Mutations in a nanobody directed at aegerolysin

A tryptophan projecting from a loop was the most distinctive residue of the site studied on aegerolysin, a protein from fungi of the family Cordycipitaceae. Beside it lay strands bearing aromatic and charged side chains. No binding measurements entered this work, and every structure and outcome was computed.

Target sequence: MAYAQWVSVTIVNLVHTGLITVQDAQMIWGKFYEGENKNSEILPEQVNKTTVASGAQASVGASGRSDSSSGVEGSFSLFLGGQKICGVYFSCPWGDKWNDFQLKDYDAATSPYSITTSPINRDSGALGNVTVTVLSR

Starting nanobody (VHH), 119 residues: QVQLQESGGGLVQSGGSLRLSCAASRNDFLIHKGGWYRQAPGNQRELVASINFLSLTDYVDSVKGRFTISRDIAENTVYLQMNSLNPEDTAVYYCKGILVKDDVPSDYWGKGTQVTVSS

Modelled complex:
Amino acid sequence: MAYAQWVSVTIVNLVHTGLITVQDAQMIWGKFYEGENKNSEILPEQVNKTTVASGAQASVGASGRSDSSSGVEGSFSLFLGGQKICGVYFSCPWGDKWNDFQLKDYDAATSPYSITTSPINRDSGALGNVTVTVLSR
Amino acid sequence: QVQLQESGGGLVQSGGSLRLSCAASRNDFLIHKGGWYRQAPGNQRELVASINFLSLTDYVDSVKGRFTISRDIAENTVYLQMNSLNPEDTAVYYCKGILVKDDVPSDYWGKGTQVTVSS
Repeated sequence: MAYAQWVSVTIVNLVHTGLITVQDAQMIWGKFYEGENKNSEILPEQVNKTTVASGAQASVGASGRSDSSSGVEGSFSLFLGGQKICGVYFSCPWGDKWNDFQLKDYDAATSPYSITTSPINRDSGALGNVTVTVLSR
Repeated sequence: QVQLQESGGGLVQSGGSLRLSCAASRNDFLIHKGGWYRQAPGNQRELVASINFLSLTDYVDSVKGRFTISRDIAENTVYLQMNSLNPEDTAVYYCKGILVKDDVPSDYWGKGTQVTVSS
């Protein structure tokens, strides 16, 4: 059982104090999955229960469906202290090209947080494992 | 049966501007994601800019600050505004799109439009 189109977003909370929460999870194409098992579909409301304590990390996974050619495309938001700090958008489209991963609603010049990503596979194949790291400025 | 149609190419002096447009030939095929590629003679086709379903954009480094990709959902059209053009931007520009009809996505390429920047 193979999932060619997938992403696992690991959220790393390096902020001194404060809980990161995942909210507004949406799936345009594909599904969220739990843990390491891409067959274990979970709903956006389950993803929205994800929390990341200071000094901790957690992952949000998404994949295409096993018998679908639509790939995976979706988003969620990160909140800290009740305030949105960024959005996360991901896409591994059908056709093995044109992967996309972006932070949205985040301005590095004005945000009190430094939010960075690991390198992004923008070509063909899975996005794979992407780390989103949050630090205080 | 459905095609992407580019327009707006042409000859322009260095420092000038052009605006490219890309539209689907049928209104029942909605552009979900769009992008522009370019290919100069002897080179591989390269991605220049893309705009996704949420209207988030991405650019190759050589055009950042000079080119702007945008979309008009009501007109089902993707645009590329090209400012501060230089001879290195000379290429055939191709629109690529993911078009959706009845929740079924498919990839399409335009036929290309020539952009020539004279010194």

Residues were numbered sequentially along each chain, rather than by an antibody convention. The starting nanobody surrounded that tryptophan, Trp98, with its own Lys33, Ser50, Lys96 and Ile98. Each mutant was made from, and compared with, the best design so far, called the incumbent. Mutations always refer to the nanobody.

1. L56R replaced a CDR2 leucine that rested against the target's Tyr89, Gln102 and Lys104. The mutant came out far behind in the prediction, with no reliable docking arrangement. Arginine probably suited this patch poorly because it exchanged compact hydrophobic packing for a positive charge near Lys104.

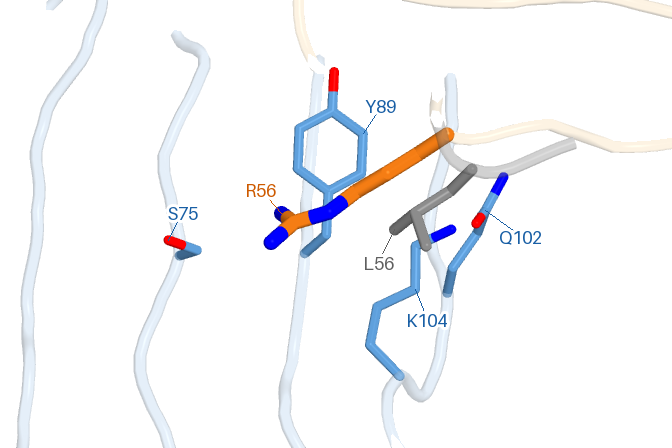
L56R beside target Tyr89, Gln102 and Lys104, with the old side chain gray, the new one orange and target residues blue. Here and below, any dashes link polar atoms that lie close in one sampled model; the discussion ignores those that don't recur across predictions.

2. G34D altered a CDR1 glycine that grazed the target's Trp98, while F53H changed a CDR2 phenylalanine lying on the target's Ile28. The modelled interaction became much weaker, and the complex was uncertain. Both mutations brought polarity to hydrophobic neighbours, though their effects could not be separated.

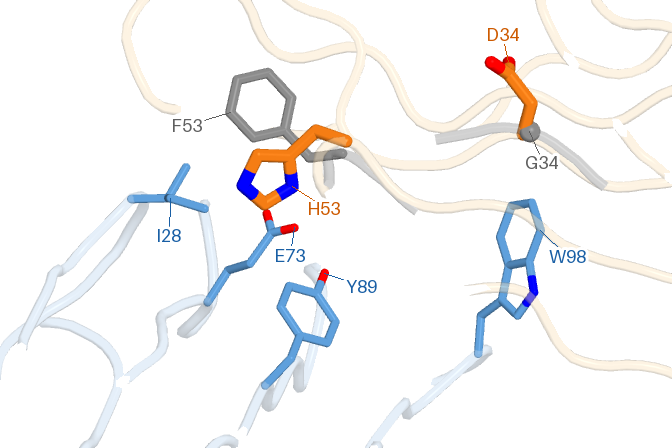
F53H and G34D, overlaid on the earlier pose, with target Ile28 and Trp98.

3. L56D revisited the leucine on the target's Tyr89, Gln102 and Lys104, together with V100R in CDR3, where valine brushed the target's Trp29. This mutant was predicted to bind more weakly and could not be placed reliably. Any attraction between aspartate and Lys104 apparently failed to offset lost packing or the added arginine.

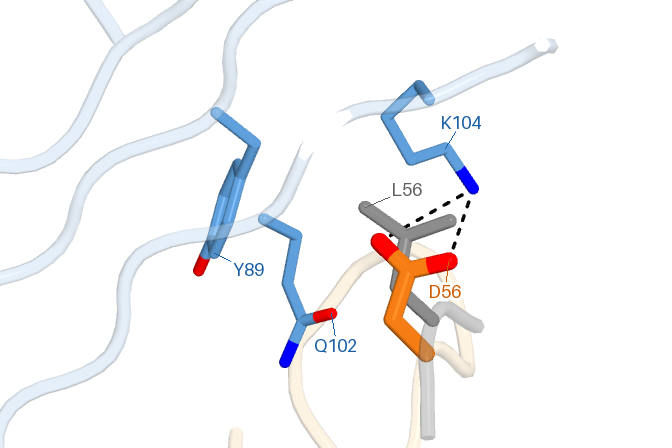
L56D with target Tyr89, Gln102 and Lys104.

4. F53V shortened the side chain on the target's Ile28, and I98R replaced the CDR3 isoleucine against the target's Trp98. The pair came out ahead in the prediction and was carried forward. Val53 only skimmed the target's Ile28, Glu73 and Tyr89, whereas Arg98 lay against both Pro93 and Trp98. Arginine's reach and positive charge may have suited this acidic neighbourhood, but neither mutation was tested alone.

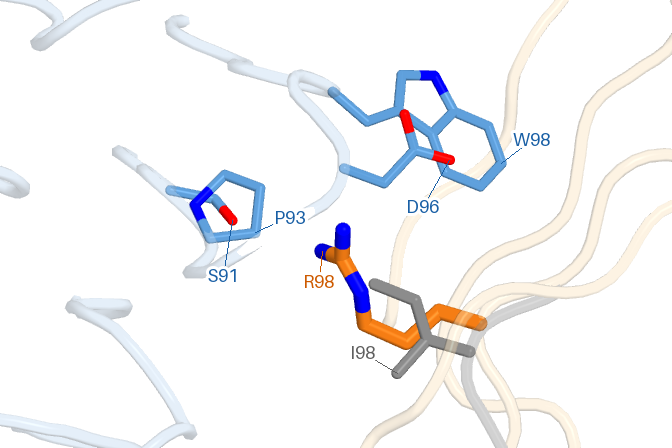
I98R with target Pro93, Asp96 and Trp98.

5. R98E reversed the charge of the arginine now resting on the target's Pro93 and Trp98. Predicted binding was far weaker, and no dependable pose emerged. Glutamate was shorter and was plausibly repelled by the target's nearby Glu73.

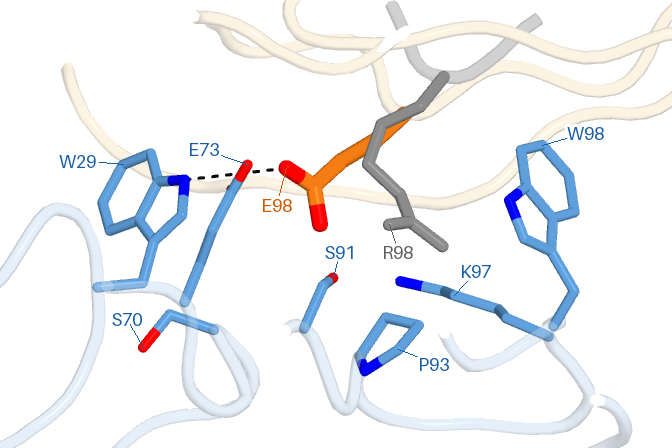
R98E with target Glu73, Pro93 and Trp98.

6. G34N added a side chain at the edge of the target's Trp98, and P105N removed a CDR3 proline nestled against the target's Trp29 and Ser70. The modelled interaction weakened greatly, leaving the nanobody's placement unclear. Crowding at position 34 or loss of the proline's packing and rigidity could have been responsible.

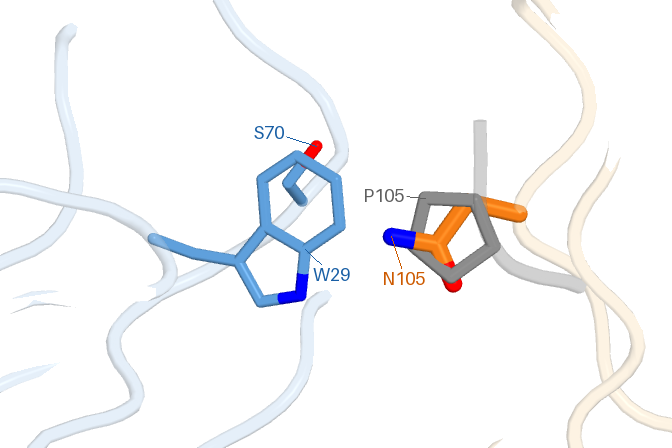
P105N, overlaid on the earlier pose, with target Trp29 and Ser70.

7. G34F changed only the glycine bordering the target's Trp98. The mutant fell far behind in the prediction and lacked a credible pose. Since acidic, polar and aromatic replacements had all appeared in poorer mutants, the position probably had little room for a side chain.

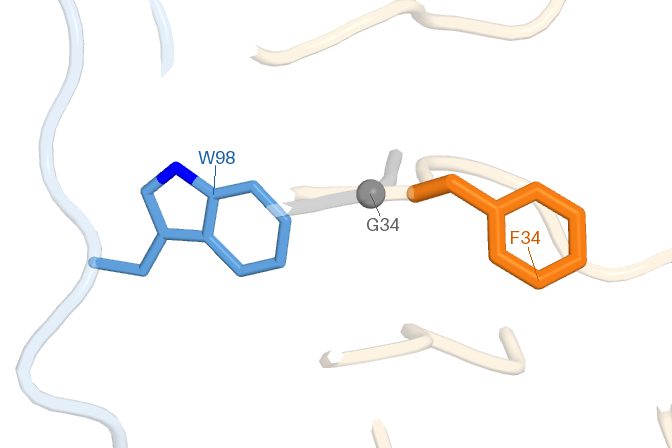
G34F beside target Trp98.

8. S50N and D58Q both lay in CDR2, where the serine lightly touched the target's Trp98 and the aspartate formed a salt bridge with its Arg122. Much weaker binding was predicted, without a trustworthy complex. Neutral glutamine could not preserve the ion pair, although the larger asparagine might also have crowded Trp98.

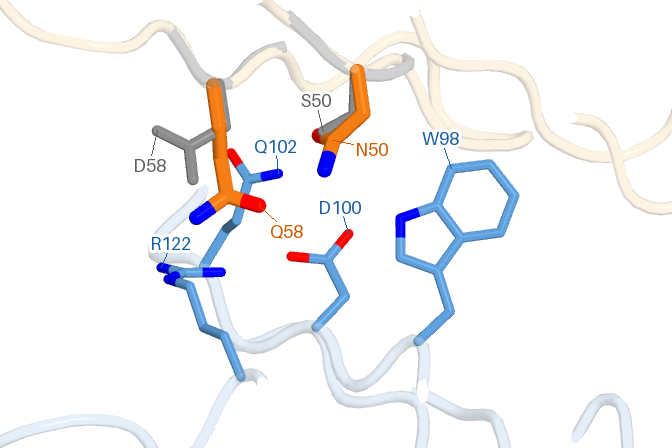
D58Q and S50N, overlaid on the earlier pose, with target Trp98 and Arg122.

9. L54I reshaped a CDR2 leucine on the target's Tyr89, and G97D replaced a CDR3 glycine in marginal contact with the target's Trp98. The prediction put this mutant far behind, with its docking unresolved. Adding bulk and charge at the glycine seemed the more disruptive change, but isoleucine's different branching could also have mattered.

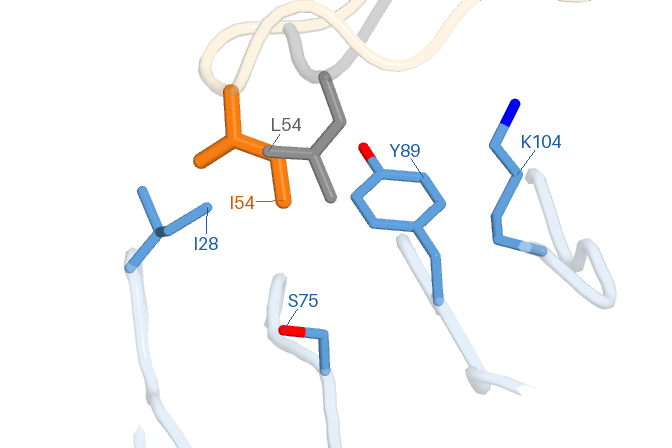
L54I with target Ile28, Tyr89 and Lys104.

10. K33I removed a CDR1 lysine that lay along the target's Trp98, hydrogen-bonded to that residue's backbone and formed a salt bridge with the target's Asp100. The modelled interaction grew much weaker, and no pose was convincing. Isoleucine offered hydrophobic surface but neither polar interaction, suggesting that the lysine's charged tip mattered.

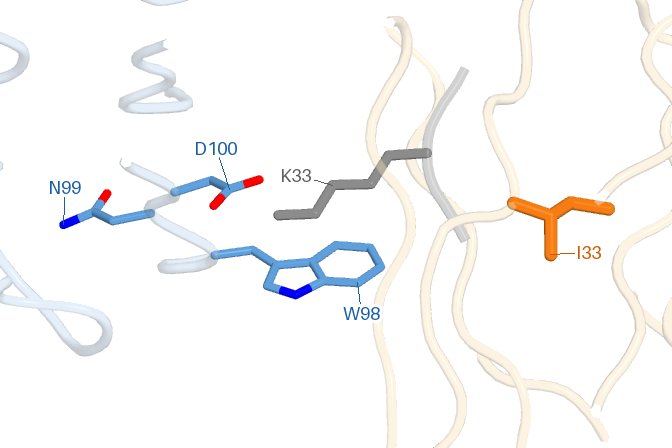
K33I, overlaid on the earlier pose, with target Trp98 and Asp100.

11. K33H changed the same lysine between the target's Trp98 and Asp100, alongside T57N at a CDR2 threonine that just reached the target's Gln102. The mutant was predicted to bind far more weakly, in no well-defined orientation. Histidine, shorter and mostly neutral, was probably a poor substitute for lysine, while the contribution of T57N remained unknown.

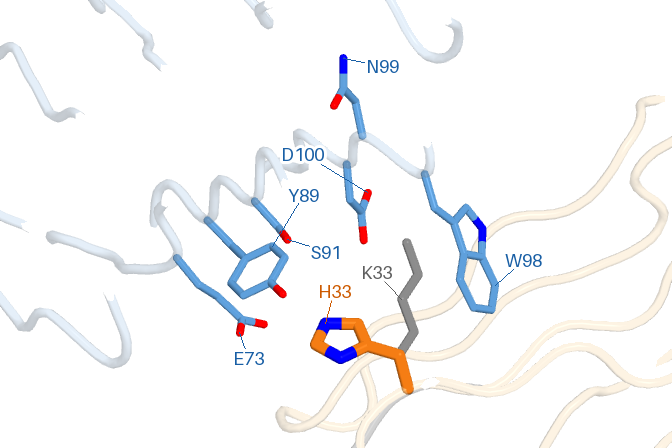
K33H, overlaid on the earlier pose, with target Trp98, Asn99 and Asp100.

12. T57F placed an aromatic ring where threonine had made glancing contact with the target's Gln102. It came out far behind in the prediction and yielded no reliable complex. So light a contact did not explain the size of the loss.

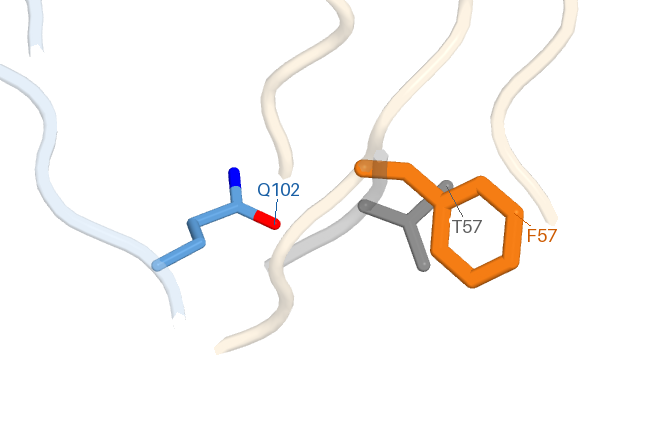
T57F beside target Gln102.

13. N52D altered a CDR2 asparagine that touched the target's Tyr89 and hydrogen-bonded to its Asp100, while L56Y enlarged the leucine on Tyr89, Gln102 and Lys104. The modelled interaction weakened sharply, and the pose was doubtful. Aspartate would have faced a like charge without a hydrogen-bond donor, and tyrosine may have been too bulky.

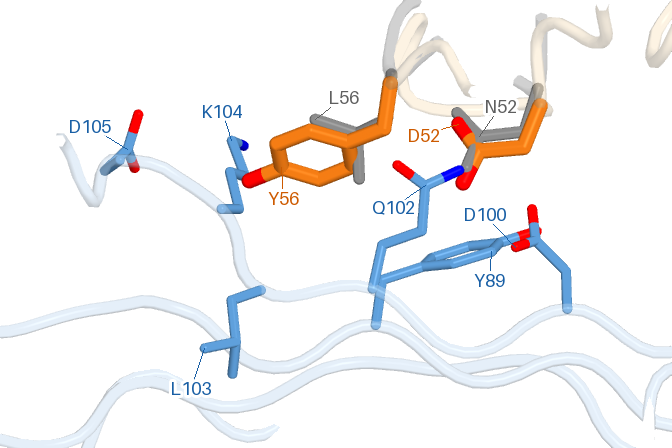
L56Y and N52D, overlaid on the earlier pose, with target Tyr89, Asp100, Gln102 and Lys104.

14. D107F replaced a CDR3 aspartate pressed against the target's similarly charged Asp96. The mutant was predicted to bind far more tightly and became the incumbent. Phe107 lay against the target's Pro93, Asp96 and Trp98. The nanobody's Arg98 gained packing on the target's Trp29, a hydrogen bond to the Ser70 backbone and a salt bridge with Glu73, although the nanobody's Lys33 lost its backbone hydrogen bond. Relief of repulsion and new aromatic packing probably both contributed.

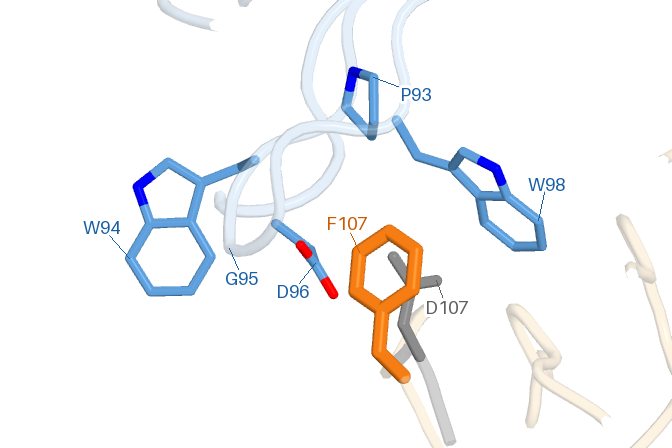
D107F with target Pro93, Asp96 and Trp98.

15. R98S removed the arginine linking the target's Trp29, Pro93, Ser70 and Glu73, and V100L enlarged a valine now settled against Trp29. The prediction placed this pair far behind, with no secure binding arrangement. Serine could supply neither arginine's reach nor its charge, a likely cause, though leucine's effect was not isolated.

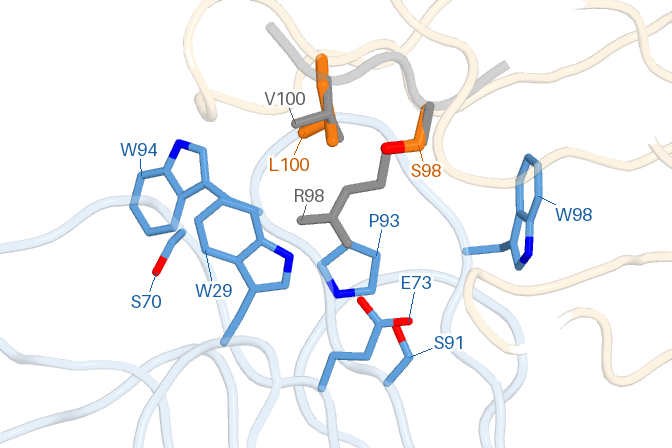
R98S and V100L with target Trp29, Ser70, Glu73 and Pro93.

16. D102L changed a CDR3 aspartate that had no persistent contact with the target. The modelled interaction became weaker. Leucine also made no lasting contact, so the interface offered no direct explanation.

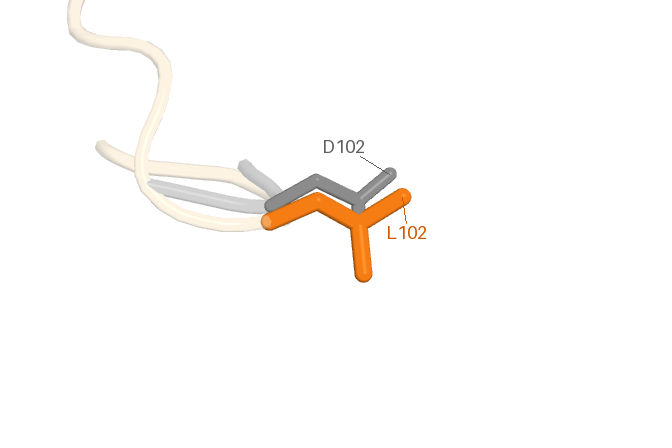
D102L, with no target residue close enough to be drawn.

17. H32N replaced a CDR1 histidine that rested on the target's Trp29 and Glu73 and hydrogen-bonded to the latter, while G97V filled out the glycine bordering the target's Trp98. Predicted binding weakened greatly, and the docking was uncertain. Loss of the histidine ring, crowding by valine, or both may have accounted for this.

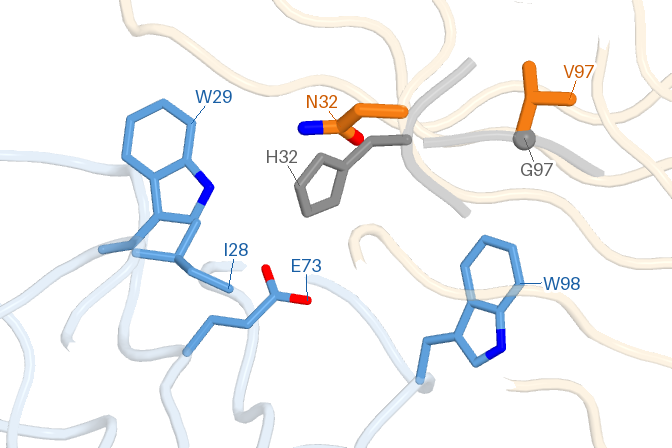
H32N and G97V with target Trp29, Glu73 and Trp98.

The best design overall was mutant 14, which carried F53V, I98R and D107F. It was predicted to bind far more tightly than the starting nanobody, with a confidently modelled interface.

Final sequence: QVQLQESGGGLVQSGGSLRLSCAASRNDFLIHKGGWYRQAPGNQRELVASINVLSLTDYVDSVKGRFTISRDIAENTVYLQMNSLNPEDTAVYYCKGRLVKDDVPSFYWGKGTQVTVSS

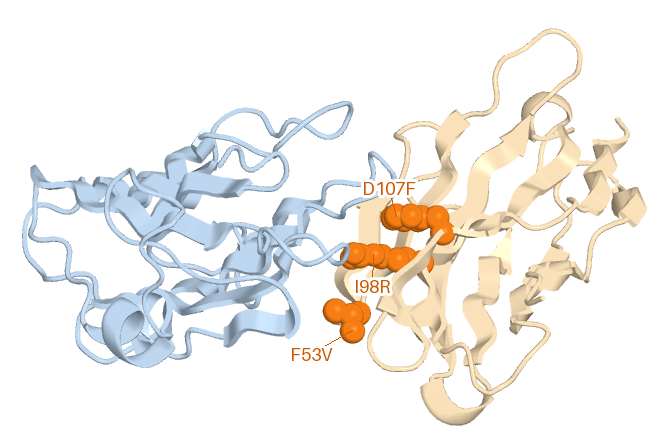
The whole final complex, with the target pale blue, the nanobody pale orange and side chains differing from the start as orange spheres.

Taken together, the predictions favored enclosing the target's Trp98 and Pro93 with an aromatic ring at nanobody position 107 and long, basic side chains nearby. On the nanobody, Lys33, Lys96 and Arg98 paired with the target's Asp100, Asp96 and Glu73, respectively, and framework Tyr37 hydrogen-bonded to the target's Trp98. The target's Trp29 was covered by the nanobody's His32, Arg98, Val100 and Pro105. Around the target's Tyr89, the models favored retaining leucines at 54 and 56 and a hydrogen-bond donor at 52, with an acid at 58 for the target's Arg122. Several of these preferences rested only on paired mutations.

The predictions argued against acids at nanobody positions 98 and 107, loss of the lysine at 33, arginine at 56 and phenylalanine at 57. They also favored leaving the nanobody's Gly34, and less certainly Gly97, free of side chains, and keeping its Asp102 despite the lack of direct contact.